Side-chain replacements in an antibody against the Prp19 U-box

The target is the U-box domain of pre-mRNA-processing factor 19 (Prp19) from Saccharomyces cerevisiae, and the binder is an antibody Fv. Every structure and change in binding described here comes from a computer prediction of the complex, with nothing measured experimentally.

Target sequence: MLCAISGKVPRRPVLSPKSRTIFEKSLLEQYVKDTGNDPITNEPLSIEEIVEIVPSAQQASLTESTNSATL

Starting design: VH: EVQLVQSGAEVKKPGASVKVSCKASGYTLTKHEMHWVRQAPGQGLEWIGYIGPLFGLTTYARKFQGRVTMTADTSTSTVYMELSSLRSEDTAVYYCARDPKGTRGVLDYWGQGTLVTVSS VL: DVQVTQSPSSLSASVGDRVTITCRSSQSLLGSDGKNYLSWYLHKPGKAPQLLIYEASTRASGVPDRFSGSGSGTDFTLTISSLQPEDFATYYCQQNGYIPSTFGQGTKVEIK

This is the structural model for those sequences.
């Protein structure tokens, strides 16, 4: 599960429903605030349409220990 | 006032590459996607692709995949399009064009065009 | 690729005439957001294209009221209600609903 902008595992993964693509929350929000569009499909996208991905407690624990990402 | 100023005309031989620049003024380059469109002599408009300058993300028409590269230099407010392995059918006027915020692929401001001629 | 086809390819008209140009898309351009991803441009030789209409019916800033767009889905129309001398040009529709974006072949509007 990699961010389509950075190529890295996102600390805060989000989904664009327009492109069905995973991003780092901060990067997608910055792009959308500036352009108003999904970066992959050029489709209009608002901040409110972005879907946060909340992994299970086990999944979140494994991701946290592997990537050393902090809240 | 939004302006897009392109580099000057180029004459190239088949097999060469050309790099066309598009300098933006009157707005912040990273806040808008930039598209490239061409028109061959006696033909209509043909879309090439776009770049989102903030992160350098690009999307190209399949026809140009592998031959076109778009880049952005935010420090100079300039976008570039490079087309390689040129053929005579690449002879065209090349335009950069800005995509307004929150619209898909709408082209509200255009550069003046750059004639690229590919001939022996 | 999604094709857009304009009709007619050319027409002759006089100043003051009502001009109608159609654009037909091979796929619906009506998005889930209720917007139609079709734009119209005016293009004169030696000049950059000029945006006239976007989202099928929205007039771009500074474009005179005589230009209007209509239609939805696959069938779209550009209307010039009273042709002016500066309106003799080639007109293009563009679909933005699918990648790659594609343009119609153009409609040349000539003086009669």

Residues are numbered sequentially along each chain, without an antibody numbering scheme. The starting design sits across a target helix and the loop that follows it. Heavy-chain Leu54, Phe55 and Leu57 in CDR-H2 cover a patch formed by target Ile5, Leu27, Gln30, Tyr31 and Pro39. Beside this patch, heavy-chain Glu33, Tyr50, Asp99 and Gly105 all hydrogen-bond to target Asn42, while the CDR-H3 backbone also meets target Thr35 and Asn37. At the edge, light-chain Tyr37 and Ile99 rest against target Pro44 and Thr41, respectively.

1. The first candidate combines heavy-chain E33F, Y50S and R104N. In the starting design, Glu33 hydrogen-bonds to target Tyr31, Asn37 and Asn42, Tyr50 to the backbone of target Pro39, Ile40 and Asn42, and Arg104 to the backbone of target Thr41. The candidate is predicted to bind far more weakly, so the starting design remains the running best. No reliable pose emerges. Disturbing so much of the grip on the loop may be the cause, but the blame cannot be assigned to any one replacement.

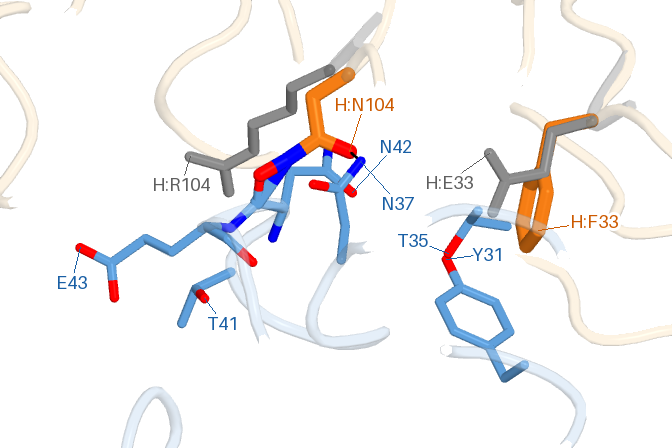
Heavy-chain R104N and E33F near target Tyr31, Asn37, Asn42 and Glu43, with the old binder laid onto the new pose, old side chains gray, new ones orange and target residues blue. Only one of the repeated predictions is pictured each time, with dashes for its possible hydrogen bonds; a bond that most other predictions lack is treated as absent in the text.

2. Heavy-chain Y50F removes the hydroxyl from a CDR-H2 tyrosine that hydrogen-bonds to the target loop's backbone and leans on target Asn42. Predicted binding is much tighter, and this candidate becomes the running best. Phe50 lies against target Pro39, Thr41 and Asn42. Elsewhere, heavy-chain Lys31 gains a salt bridge with target Asp34, and heavy-chain Lys101 loses its hydrogen bond to the backbone of target Lys33. A buried hydroxyl must repay the cost of leaving water, so a plain ring may suit this spot better even though it gives up hydrogen bonds.

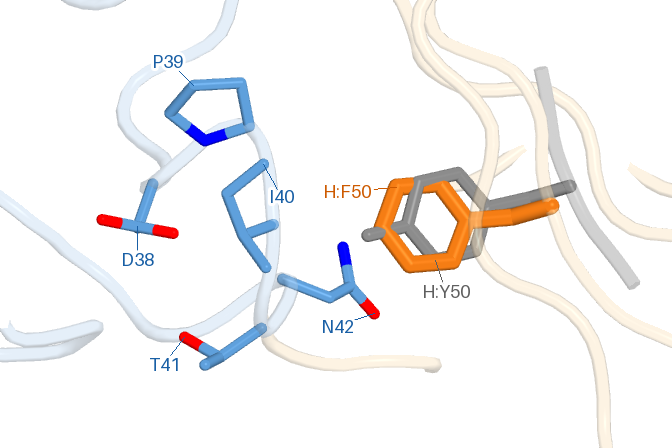
Heavy-chain Y50F beside the target loop from Asp38 to Asn42.

3. Next come heavy-chain L54S, G102R and T103S together. Leu54 rests on target Gln30 and Tyr31, while Gly102 and Thr103 in CDR-H3 use their backbones to hydrogen-bond to target Thr35 and Asn37, respectively. The combination is predicted to be very damaging and is dropped. The antibody cannot be placed with confidence. Lost hydrophobic contact and crowding by the arginine are both plausible causes, which this candidate cannot separate.

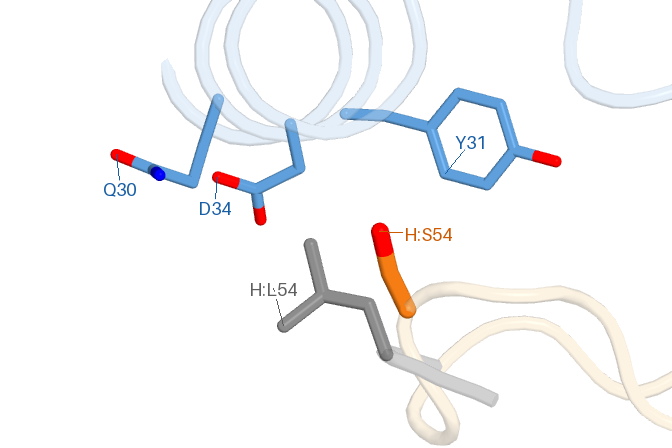
Heavy-chain L54S with target Gln30, Tyr31 and Asp34.

4. Heavy-chain G102L adds a side chain where glycine makes a backbone-to-backbone hydrogen bond with target Thr35. This candidate is predicted to bind more weakly than the running best, so glycine stays. Leu102 keeps the hydrogen bond and reaches target Gly36, and heavy-chain Arg104 picks up target Pro44. However, heavy-chain Lys101 loses its packing against target Asp34 and Thr35, and heavy-chain Phe50 leaves target Pro39. The added bulk, or the loss of glycine's flexibility, probably shifts how the neighboring residues sit.

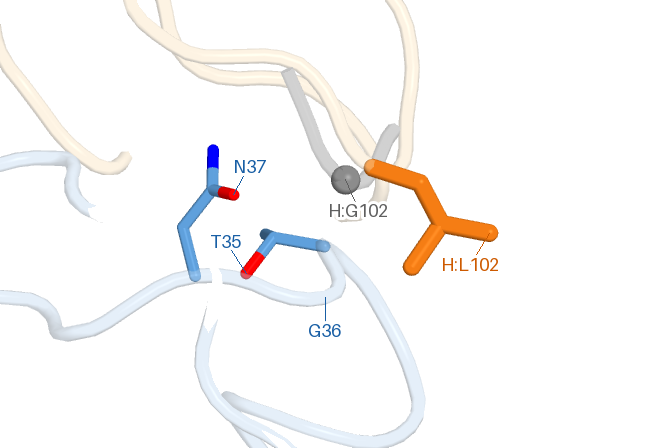
Heavy-chain G102L next to target Thr35, Gly36 and Asn37.

5. Heavy-chain L54S now appears alone, shortening the side chain that covers Gln30 and Tyr31 on the target helix. Much weaker binding is predicted, and the running best stands. With no dependable pose, the new contacts are unknown, but a small polar serine is unlikely to cover the tyrosine ring as leucine does. This replacement could by itself account for the third candidate's result, although that does not clear the other two.

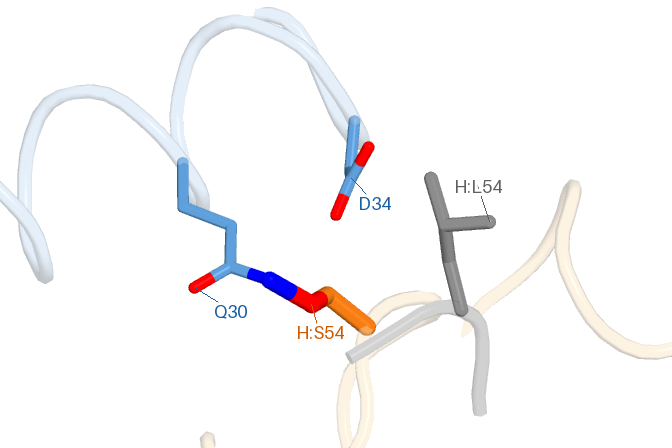
Heavy-chain L54S near target Gln30 and Asp34, with the old binder laid onto the new pose.

6. Heavy-chain F50Q puts a flexible amide in place of the ring that touches target Pro39, Thr41 and Asn42. The replacement is predicted to be severely damaging, and Phe50 is retained. The resulting pose is too uncertain to interpret. Since phenylalanine outperforms both tyrosine and glutamine, the position appears to favor a flat, nonpolar surface over hydrogen-bonding groups.

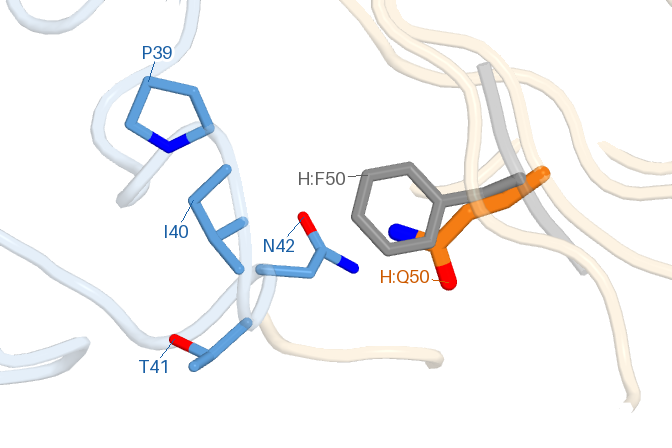
Heavy-chain F50Q with target Pro39, Ile40, Thr41 and Asn42.

7. Heavy-chain L57S changes the CDR-H2 leucine that contacts target Ile5 and Pro39. This candidate is predicted to bind far more weakly and is set aside. It yields no trustworthy arrangement of the complex. Both target partners are nonpolar, so the likely loss is hydrophobic packing that serine is too short and too polar to supply.

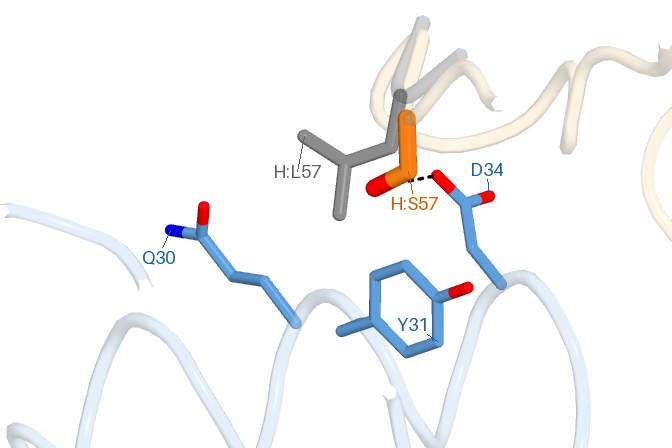
Heavy-chain L57S with target Gln30, Tyr31 and Asp34, the old binder superimposed on the new pose.

8. Heavy-chain G105L adds a side chain to a CDR-H3 glycine whose backbone hydrogen-bonds to target Asn42. The replacement is predicted to be advantageous and joins Y50F in the running best. Leu105 preserves the hydrogen bond and also presses against that asparagine, while heavy-chain Glu33 gains contact with target Thr35. The leucine probably fills available space. The same replacement is unfavorable at heavy-chain position 102, so each interface glycine has to be judged in its own surroundings.

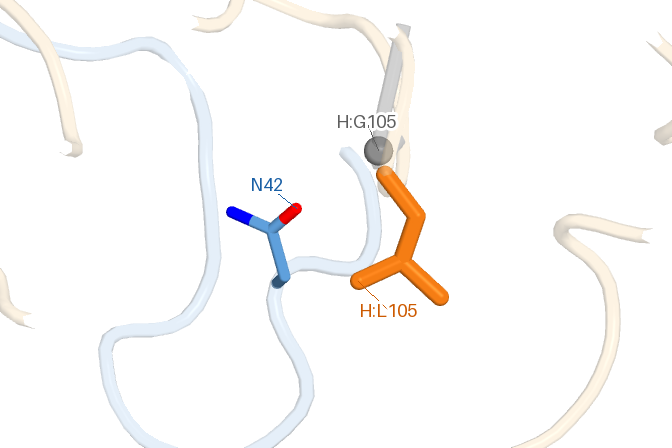
Heavy-chain G105L beside target Asn42.

9. This candidate carries heavy-chain E33S, H35A and T59M. In CDR-H1, Glu33 hydrogen-bonds to target Tyr31, Asn37 and Asn42, and His35 only grazes target Asn42. In CDR-H2, Thr59 hydrogen-bonds to the backbone of target Ile40. Predicted binding falls sharply, and none of the replacements is kept. No convincing pose is found. Losing polar contacts on both CDRs is a reasonable explanation, though the share of each replacement is unknown.

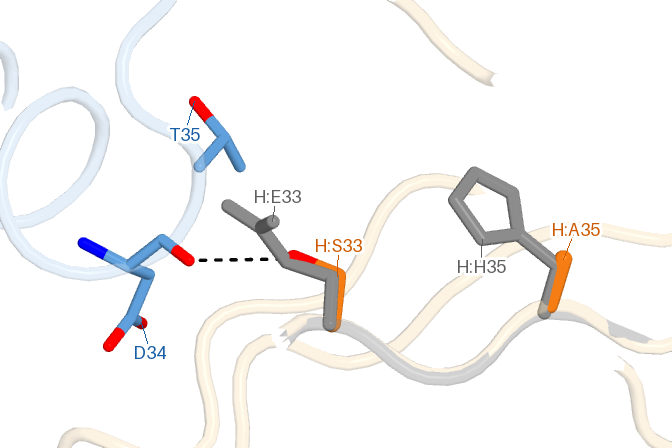
Heavy-chain E33S and H35A with target Asp34 and Thr35, the old binder overlaid on the new pose.

10. Heavy-chain E33L exchanges the glutamate for a nonpolar residue of similar size. Besides making its hydrogen bonds, Glu33 lies against target Tyr31 and Thr35. The candidate is predicted to bind much more weakly, leaving the running best unchanged. Its contacts cannot be read reliably. Leucine has no side-chain hydrogen-bonding groups, so it presumably leaves the target's tyrosine hydroxyl and asparagine amides short of a partner.

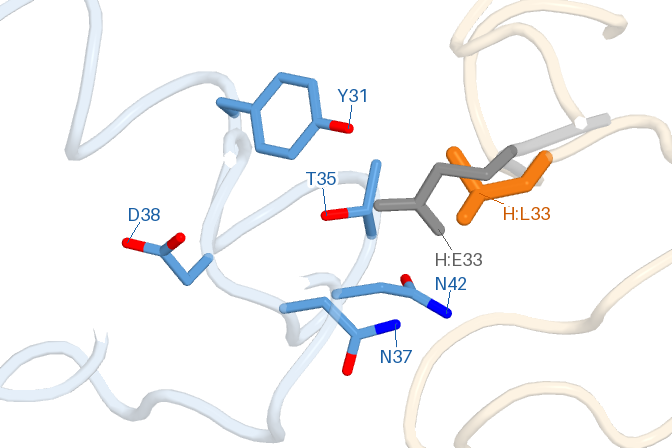
Heavy-chain E33L among target Tyr31, Thr35, Asn37 and Asn42.

11. Heavy-chain T59I keeps a branched side chain at the position that hydrogen-bonds to the backbone of target Ile40. It is predicted to be highly damaging, and threonine stays. The pose is again uncertain, but the missing hydroxyl is a likely cause, with isoleucine's extra bulk another possibility. Compared with heavy-chain Y50F, this suggests that hydroxyls facing the same target loop can differ greatly in value.

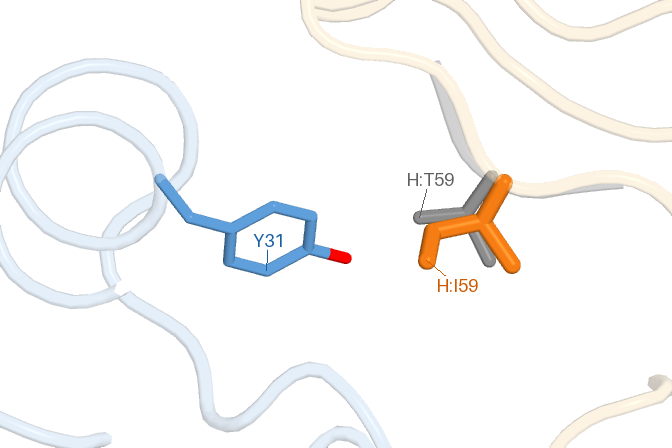
Heavy-chain T59I and target Tyr31, with the old binder laid onto the new pose.

12. Heavy-chain D99N and R104K arrive with light-chain Y37R. Heavy-chain Asp99 hydrogen-bonds to target Asn42, and heavy-chain Arg104 bonds to the backbone of target Thr41 while lying along target Asn42 and Glu43. Light-chain Tyr37, in CDR-L1, by now only brushes target Pro44. The candidate is predicted to bind more tightly, and all three replacements enter the running best. Heavy-chain Asn99 keeps its hydrogen bond, heavy-chain Lys104 trades the backbone bond for a salt bridge with target Glu43, and light-chain Arg37 just reaches target Glu43 and Pro44. Target Asn42 loses its hydrogen bond with heavy-chain Glu33 and its packing with heavy-chain Leu105. A more positive binder surface near the acidic target Glu43 may explain the gain, but no single replacement can be credited.

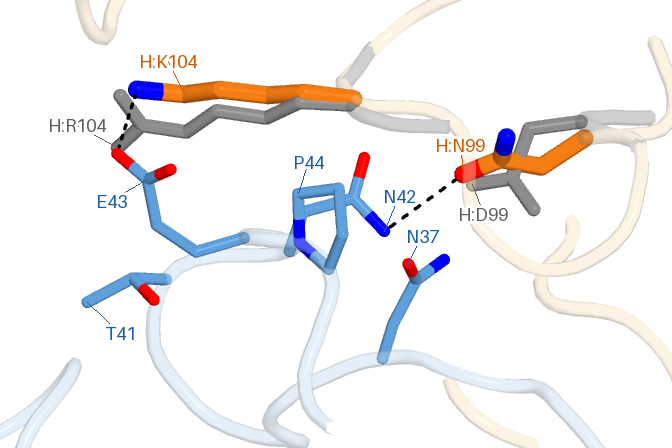
Heavy-chain R104K and D99N with target Asn37 and the stretch from Thr41 to Pro44.

13. Heavy-chain E33N puts a shorter, neutral amide where glutamate now hydrogen-bonds to target Tyr31 and Asn37 and touches target Thr35. It is predicted to be tolerated, with binding about the same, and the running best keeps Glu33. Asn33 retains only the hydrogen bond to target Tyr31. Heavy-chain Gly102 gains a backbone hydrogen bond to target Asn37, heavy-chain Leu105 takes over from Lys104 in packing against target Asn42, and heavy-chain Leu54 loses contact with target Tyr31. Taken with the earlier leucine result, this suggests that a suitable hydrogen-bonding group matters more here than negative charge.

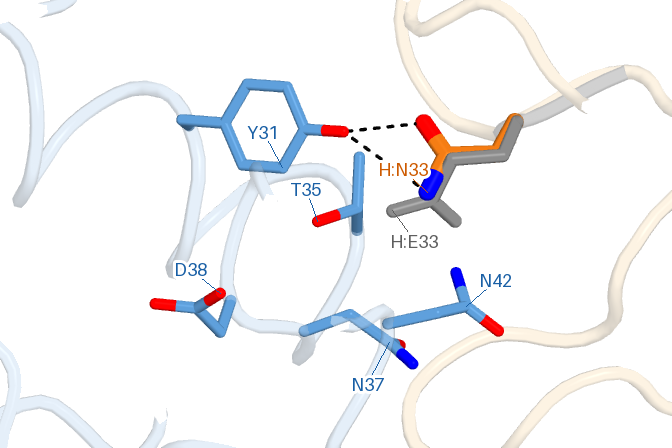
Heavy-chain E33N among target Tyr31, Thr35, Asn37 and Asn42.

14. Heavy-chain K31Y, E33S and N99Y are made together. Lys31 in CDR-H1 rests on target Asp34, Glu33 hydrogen-bonds to target Tyr31 and Asn37, and Asn99 hydrogen-bonds to target Asn42. Far weaker binding is predicted, so the running best holds. Heavy-chain Tyr31 still touches target Asp34, heavy-chain Ser33 bonds to target Asn42 instead of the glutamate's partners, and heavy-chain Tyr99 meets that asparagine without a hydrogen bond. Heavy-chain His35, Phe50 and Pro53 gain contacts, but heavy-chain Leu54, Leu57 and Lys101 lose their packing with target Gln30, Pro39 and Asp34, respectively. The new contacts apparently fail to make up for those lost, though the replacements cannot be judged separately.

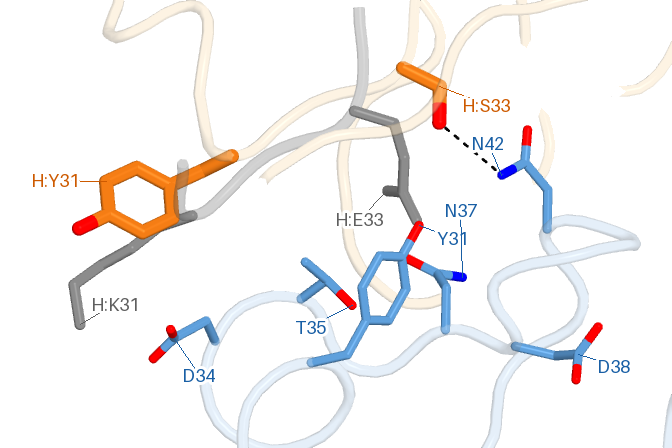
Heavy-chain E33S and K31Y with target Tyr31, Asp34, Asn37 and Asn42.

The best design overall is the twelfth candidate, which carries heavy-chain Y50F, D99N, R104K and G105L with light-chain Y37R. It has a confidently modelled interface and is predicted to bind far more tightly than the starting design.

Final design: VH: EVQLVQSGAEVKKPGASVKVSCKASGYTLTKHEMHWVRQAPGQGLEWIGFIGPLFGLTTYARKFQGRVTMTADTSTSTVYMELSSLRSEDTAVYYCARNPKGTKLVLDYWGQGTLVTVSS VL: DVQVTQSPSSLSASVGDRVTITCRSSQSLLGSDGKNRLSWYLHKPGKAPQLLIYEASTRASGVPDRFSGSGSGTDFTLTISSLQPEDFATYYCQQNGYIPSTFGQGTKVEIK

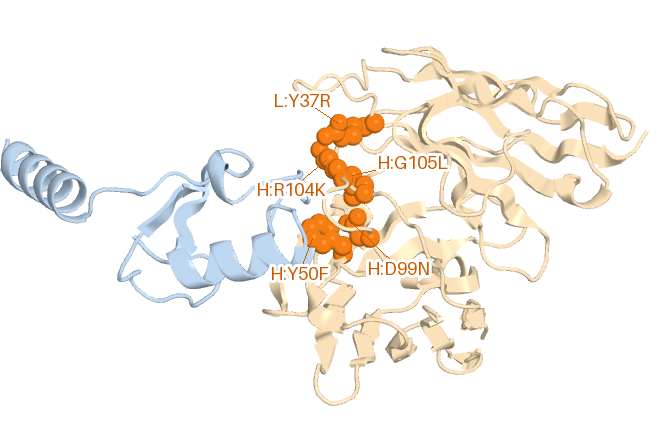
The whole final complex, with the target pale blue, the binder pale orange and the side chains that differ from the start shown as orange spheres.

Against this target, the predictions favor a hydrophobic CDR-H2 next to well-placed polar groups. The nonpolar part consists of heavy-chain Phe50 against target Pro39 and Asn42, heavy-chain Leu54 on target Gln30 and Tyr31, and heavy-chain Leu57 on target Pro39. Heavy-chain Phe55 covers target Ile5, Leu27 and Tyr31, although no candidate tests it. The favored polar groups are glutamate or asparagine at heavy-chain position 33, bonding to target Tyr31, and threonine at heavy-chain position 59, bonding to the backbone of target Ile40.

In CDR-H3, the predictions favor glycine at heavy-chain position 102 and leucine at 105, each making a backbone hydrogen bond. They also favor heavy-chain Asn99 and Lys104 with light-chain Arg37, supported only as a group, which make the surface facing target Asn42 and Glu43 more positive. The heavy-chain choices they argue against are serine at 54 or 57, glutamine at 50, leucine at 33 or 102, and isoleucine at 59.